Changing a nanobody against a DUF6758 family protein

The target is a DUF6758 family protein from Blastococcus, possibly one domain of it.

Target sequence: MSASPVCPRCGEPLAVRHGSEAHAWCHVHGAVTPLHHTALVAHDAIAAVTADARVPAWVPDPVPPGWAVTGLAWGGEPNARAIVVDCAGPGPLGGAAELVLVAEEPGTGVGCGYAGLPGLDPGDVISGPSSVGVEAAGQHAPLWAVPTREDRAAFVGEAYGVWLWLVMWPMSAAWLLVEELRLLDLRERIYPDLPLGPVGEHLLPGR

Starting nanobody, numbered sequentially rather than by an antibody scheme: DVQLQASGGGSVQAGGSLRLSCVASQNLLNIGNVGWYRQVPGSQRERVALIIGFIILLAGSVEGRFTISRDNAKNSIYLQMNNLKPEDSAVYYCRAYSGRTYWGQGTQVTVSS

Every structure and verdict here comes from prediction, and no affinity has been measured.

1. Q: If I change the binder's isoleucine 52 to leucine and leucine 57 to phenylalanine, does predicted binding go down? A: Yes, it drops sharply. In the starting design, CDR2 rests Ile52 against the target's Ser131, Val132 and Phe155, and Leu57 against its Met171, Ala174 and Trp175. The candidate cannot be placed with confidence, so its contacts are unknown. These largely nonpolar surfaces may be particular about shape, but this pair cannot tell us which change is responsible.

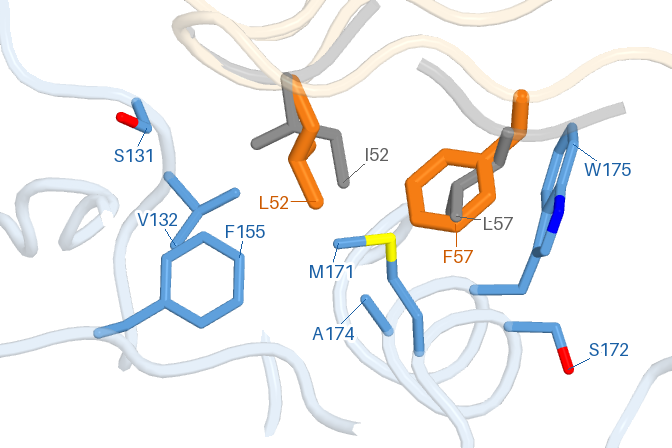
Isoleucine 52 to leucine and leucine 57 to phenylalanine near the target's Phe155 and Trp175, with old side chains gray, new ones orange and target residues blue. The close-ups each come from a single predicted structure, whose polar contacts are dashed; only those that persist from model to model count as bonds in the text.

2. Q: Is predicted binding diminished in the asparagine 33 to glutamine variant? A: No, it is enhanced. Asn33, in CDR1, only grazes the target's Ser131, Val132, Leu177 and Val178, whereas Gln33 hydrogen-bonds to the backbone of Ser131. One more methylene probably brings the same amide within reach of a partner. This candidate becomes the incumbent.

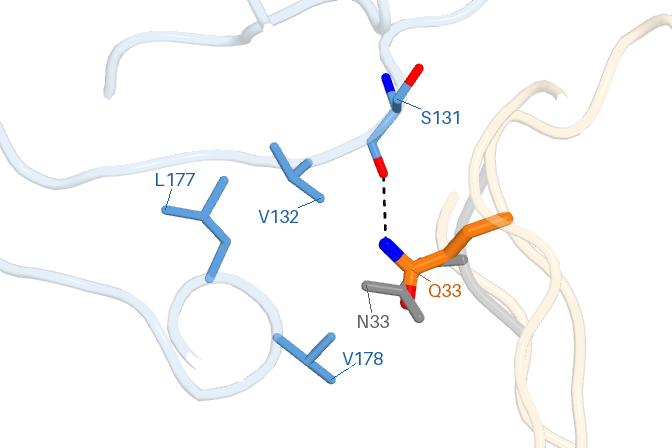
Asparagine 33 to glutamine, with the target's Ser131, Val132, Leu177 and Val178.

3. Q: How do glycine 53 to aspartate and threonine 101 to tyrosine look for predicted binding? A: Promising: it improves. Asp53, in CDR2, rests on the target's Ala145, which glycine hardly reached. Tyr101, in CDR3, brushes the target's Leu177 and Val178, where threonine had no lasting contact. The unchanged binder residue Tyr97 also gains a hydrogen bond to the target's Val132 backbone and contacts with Gly133 and His140. The benefit may therefore be indirect, through a better seated CDR3. Neither change can claim it alone, and both are carried forward.

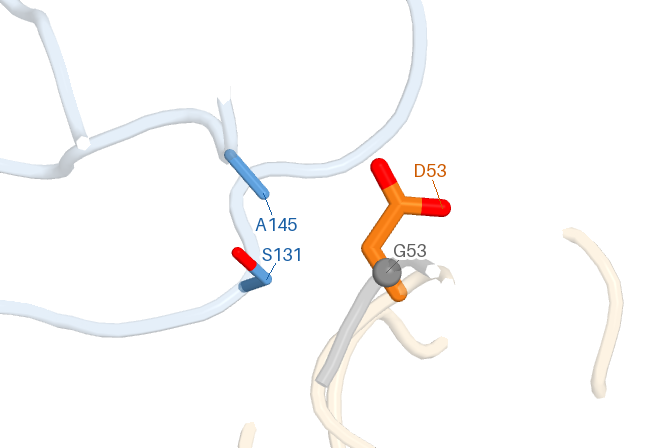
Glycine 53 to aspartate, with the target's Ser131 and Ala145.

4. Q: So if I introduce glutamine 33 to arginine and alanine 59 to methionine, does predicted binding fall? A: Yes, a long way. Arg33 gives up the bond to the target's Ser131 and reaches the backbone of Leu177 and Val178 instead. The binder's Arg95 loses its own bond to Val178, suggesting that the two arginines compete. Met59, in CDR2, loses alanine's faint contact with the target's Trp175 and could also contribute. The incumbent stays.

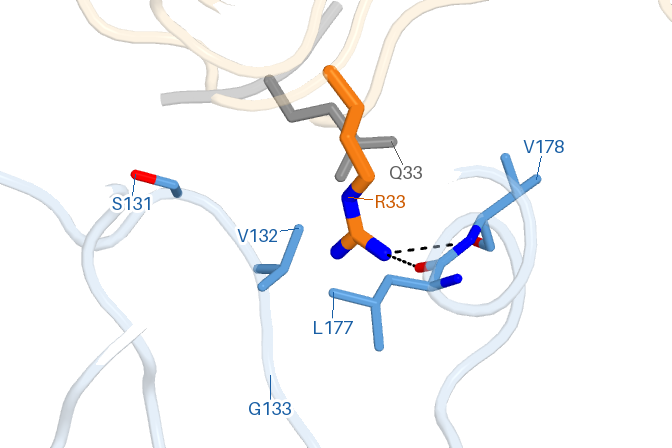
Glutamine 33 to arginine, with the target's Ser131, Val132, Leu177 and Val178.

5. Q: Is predicted binding diminished with leucine 50 to methionine and serine 98 to tyrosine? A: No, it is essentially undiminished. Met50, in CDR2, covers the target's Trp175 and Val178 as leucine did, apparently one suitable hydrophobic chain replacing another. Neither residue at CDR3 position 98 keeps hold of the target. With no clear gain, the incumbent stays.

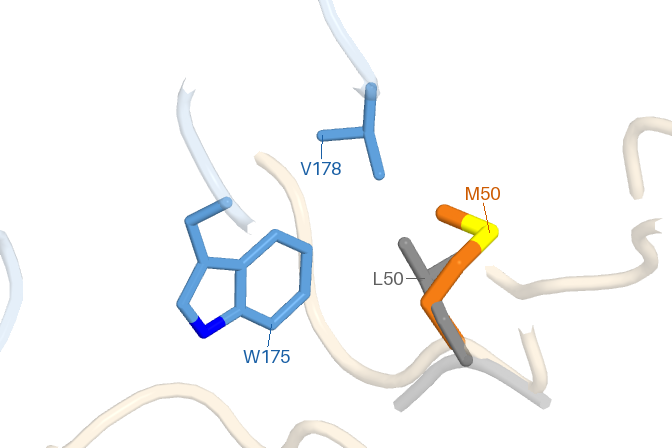
Leucine 50 to methionine, with the target's Trp175 and Val178.

6. Q: How do aspartate 53 to tyrosine, tyrosine 97 to arginine and tyrosine 101 to tryptophan look for predicted binding? A: Very poor; it deteriorates greatly. Tyr97 lay across the target's Ser130 through Gly133 and His140, hydrogen-bonding to His140 and the Val132 backbone. Arg97 abandons all of this and merely skims the target's Val178 and Glu180. Tyr53 still meets the target's Ala145, and Trp101 leans on its Val178. Losing the ring at 97 is the likeliest cause, though three simultaneous changes leave that unproven. None is kept.

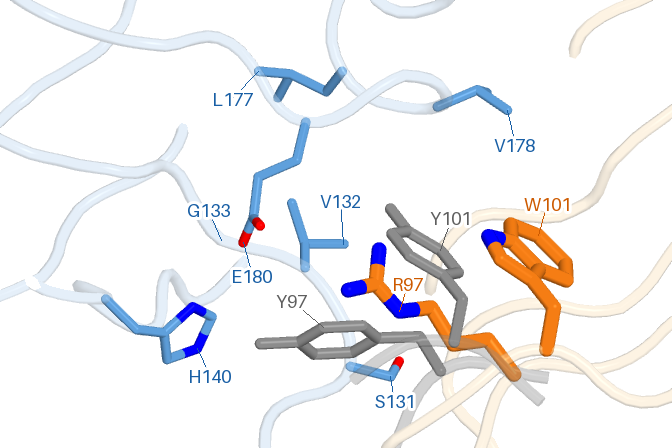
Tyrosine 97 to arginine and tyrosine 101 to tryptophan, with the target's Val132, His140, Val178 and Glu180.

7. Q: If I make leucine 29 to methionine and leucine 57 to valine, does predicted binding go down? A: Yes, steeply. Binder position 29, in CDR1, only grazes the target's Pro129 either way. Val57 keeps the target's Trp175 but trades Ala174 for Met171 and Ser172. Farther off, the binder's Gln33 loses its hydrogen bond and Tyr97 loses some contacts. The shorter branched chain may shift how the nanobody sits, though Met29 is not cleared. The incumbent stands.

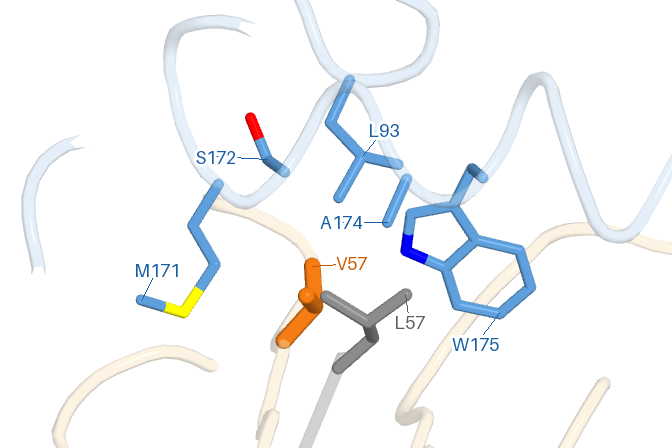
Leucine 57 to valine, with the target's Met171, Ser172, Ala174 and Trp175.

8. Q: Is predicted binding diminished by leucine 57 to phenylalanine alone? A: Yes, greatly. The ring retains the target's Ala174 and Trp175 and adds Ser172, while the binder's Ile55 comes off the target's Phe155. Taken with candidates 1 and 7, this suggests that the target's helix favors leucine's particular shape, and that being hydrophobic is not enough. Leu57 stays.

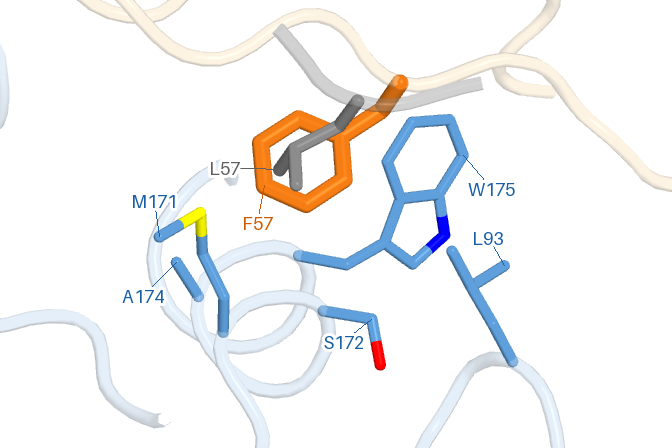
Leucine 57 to phenylalanine, with the target's Ser172, Ala174 and Trp175.

9. Q: How do leucine 50 to methionine, leucine 58 to valine and serine 98 to tyrosine look for predicted binding? A: Promising: it gets better. Met50 again covers the target's Trp175 and Val178, and Tyr98 makes no lasting contact. Since that pair was neutral in candidate 5, Val58 in CDR2 appears to make the difference, at least in their company. Yet it only brushes the target's Leu93 and Trp175, as leucine did, so its own contacts explain little. Elsewhere, the binder's Gln33 settles against the target's Ser131, and the binder's Arg47 and Ile52 against Val178, while some CDR2 contacts lapse. All three changes enter the new incumbent.

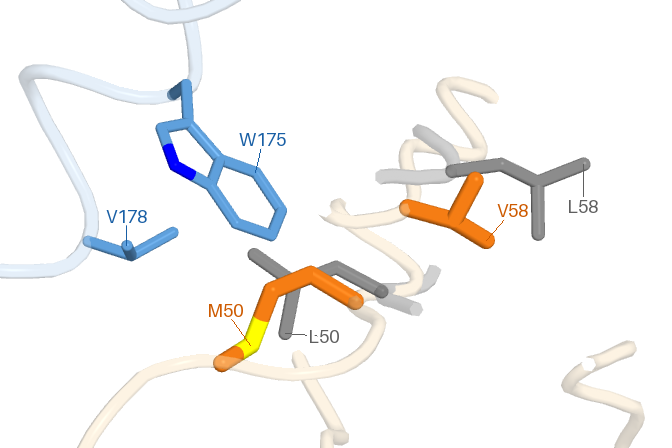
Leucine 50 to methionine and leucine 58 to valine, with the target's Trp175 and Val178.

10. Q: So if I introduce tyrosine 97 to asparagine, does predicted binding go down? A: Yes, it plunges. Asn97 holds nothing of the target, forfeiting the tyrosine's broad contact and both hydrogen bonds. The binder's framework residue Arg47 also loses its bond to the target's Trp175 backbone. A small amide presumably cannot span the surface that the ring covered. Tyr97 stays.

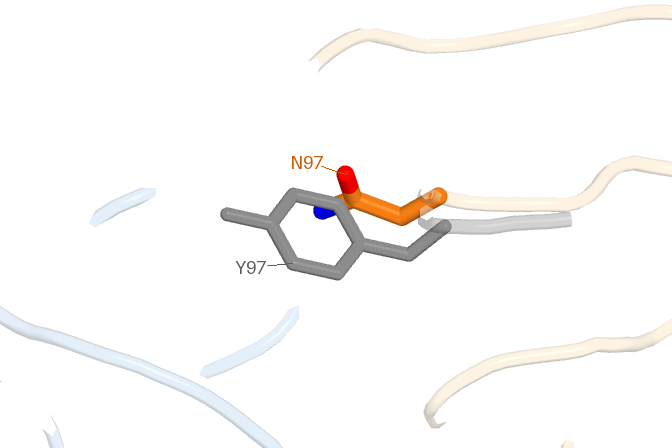
Tyrosine 97 to asparagine, with the old binder superimposed on the new pose and no target residue near enough to draw.

11. Q: Is predicted binding diminished in the glycine 32 to glutamine variant? A: Yes, it is. Gln32, in CDR1, presses on the target's Pro129, Ser130 and Ser131, which glycine scarcely met. But the binder's Gln33 no longer rests on Ser131, and its Arg47 loses close contact with the target's Val178 and Glu179. Filling this gap may nudge the binder out of a better position. The incumbent remains.

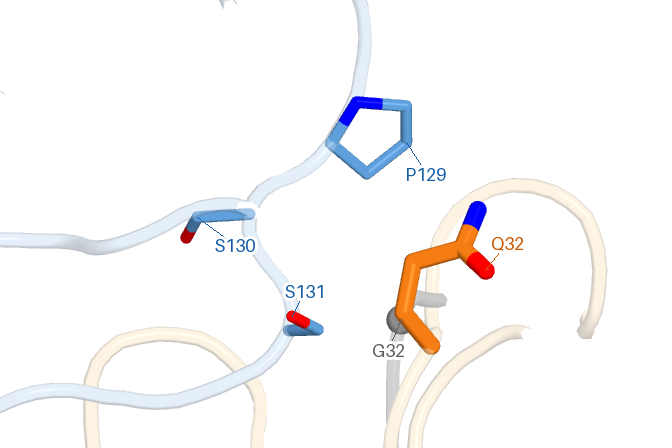
Glycine 32 to glutamine, with the target's Pro129, Ser130 and Ser131.

12. Q: How does tyrosine 97 to phenylalanine look for predicted binding? A: Poor; it deteriorates, though less than with asparagine. Phe97 covers the same target residues as tyrosine but, lacking the hydroxyl, bonds to neither His140 nor the Val132 backbone. We can infer that ring and hydroxyl each contribute, so the tyrosine is retained.

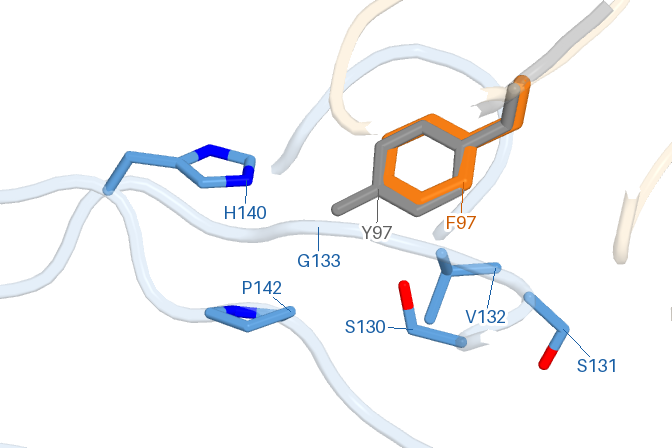
Tyrosine 97 to phenylalanine, with the target's Ser130 through Gly133, His140 and Pro142.

13. Q: If I introduce glycine 32 to asparagine and glycine 99 to phenylalanine, does predicted binding go down? A: Yes, it drops. Asn32 gains a hydrogen bond to the target's Pro129 backbone and contact with Ser131. In CDR3, however, the backbone bond from Gly99 to the target's His140 disappears, and Phe99 only brushes that histidine. Either change could be costly, since glycine leaves room and permits backbone shapes that other residues resist. Both glycines stay.

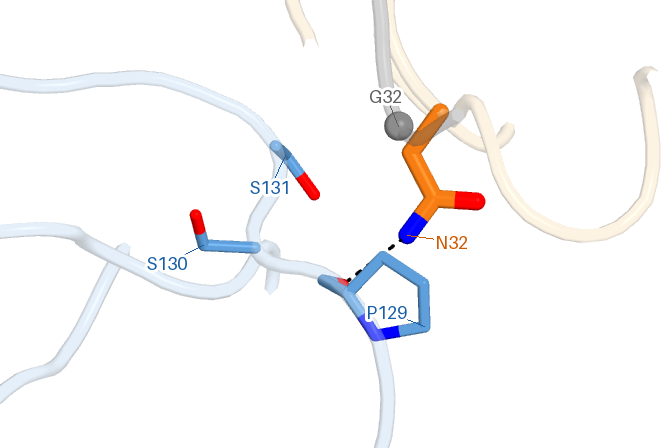
Glycine 32 to asparagine, with the target's Pro129, Ser130 and Ser131.

14. Q: Is predicted binding diminished with leucine 29 to tyrosine, arginine 95 to tyrosine and tyrosine 101 to lysine? A: Yes, severely. Arg95, in CDR3, hydrogen-bonded to the target's Val178 backbone, which Tyr95 fails to do. Tyr29 and Lys101 lose the light contacts of their predecessors. Also gone are the bonds from the binder's Gln33 and Tyr37 to the target's Ser131 and Glu179, respectively. Removing arginine's long donor side chain is a plausible cause, but it is not tested alone. The incumbent holds.

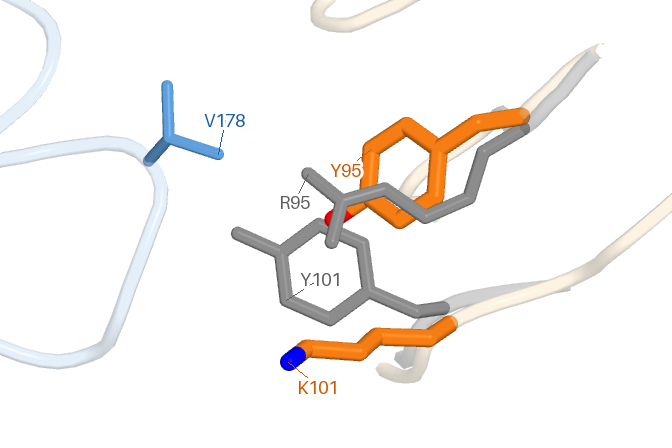
Tyrosine 101 to lysine and arginine 95 to tyrosine near the target's Val178, with the old binder superimposed on the new pose.

15. Q: How do isoleucine 31 to alanine, aspartate 53 to glutamine and tyrosine 101 to aspartate look for predicted binding? A: Very poor; it falls far. Gln53 adds hydrogen bonds to the target's Ser131 and Ala145 backbone, but Ala31, in CDR1, and Asp101 lose touch with the target. The binder's framework also loses bonds, from Tyr37 to the target's Glu179 and from Arg47 to its Trp175 backbone. Aspartate may be unwelcome near the target's acidic Glu180, although any of the three changes could matter. None is adopted.

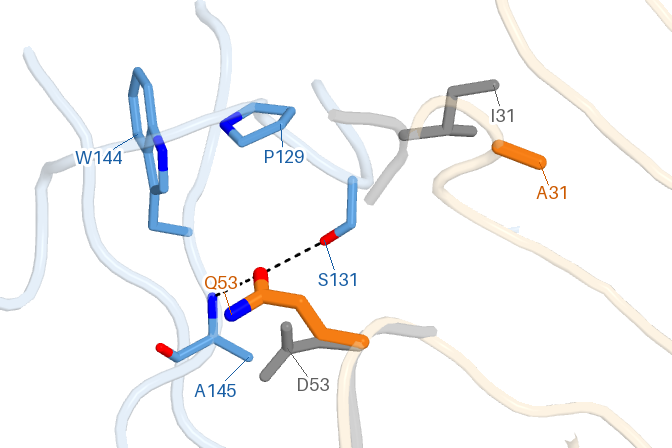
Aspartate 53 to glutamine and isoleucine 31 to alanine, with the target's Pro129, Ser131, Trp144 and Ala145.

16. Q: So if I introduce phenylalanine 54 to threonine and tyrosine 101 to phenylalanine, does predicted binding go down? A: No, it holds about steady. Thr54, in CDR2, gives up the ring's contacts with the target's Ala145, Val146 and Pro147, while Phe101 still skims the target's Val178 and Glu180. The salt bridge to the target's Glu179 passes from the binder's Arg47 to its Arg95. Phe54 thus seems dispensable, unless the other change compensates. The incumbent is kept.

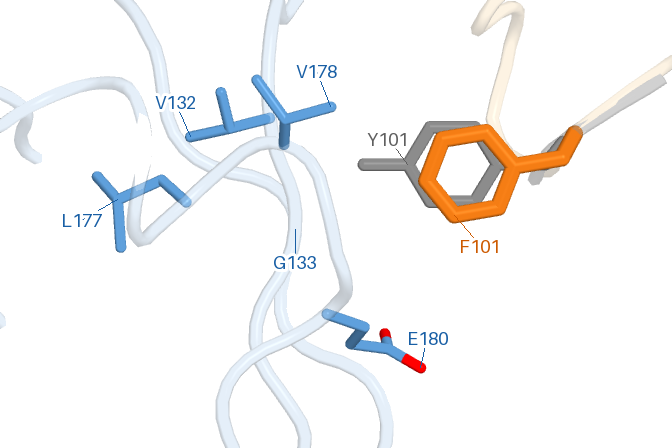
Tyrosine 101 to phenylalanine, with the target's Val132, Leu177, Val178 and Glu180.

The best design is candidate 9, carrying Gln33, Met50, Asp53, Val58, Tyr98 and Tyr101. It has a confidently modelled interface and is predicted to bind far better than the start.

Final sequence: DVQLQASGGGSVQAGGSLRLSCVASQNLLNIGQVGWYRQVPGSQRERVAMIIDFIILVAGSVEGRFTISRDNAKNSIYLQMNNLKPEDSAVYYCRAYYGRYYWGQGTQVTVSS

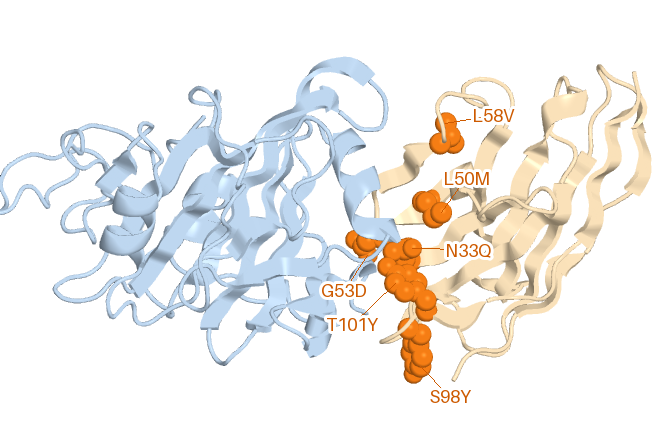
The final complex, with the target pale blue, the binder pale orange and side chains that differ from the start as orange spheres.

So what does this target want from a binder? Along its stretch from Ser130 to Gly133 and at His140, the predictions favor tyrosine at binder position 97, supplying both ring and hydroxyl, and glutamine at 33, reaching the Ser131 backbone. On the target's helix around Trp175 and Val178, they favor leucine at binder position 57 and leucine or methionine at 50, with valine at 58 helping in the combination tried. The best model also uses the binder's Ile52 and Ile55 for hydrophobic contact, and its Tyr37, Arg47 and Arg95 to bond with the target's Glu179 and nearby backbone, though none of these is tested alone.

Binder positions 54 and 98 appear more forgiving. The predictions argue against replacing Tyr97, resizing Leu57 or filling the space at Gly32. Less certainly, because other changes came along, they discourage arginine at 33, charge at 101 and the loss of Arg95 or Gly99. Above all, they favor a new contact only when the existing ones largely survive it.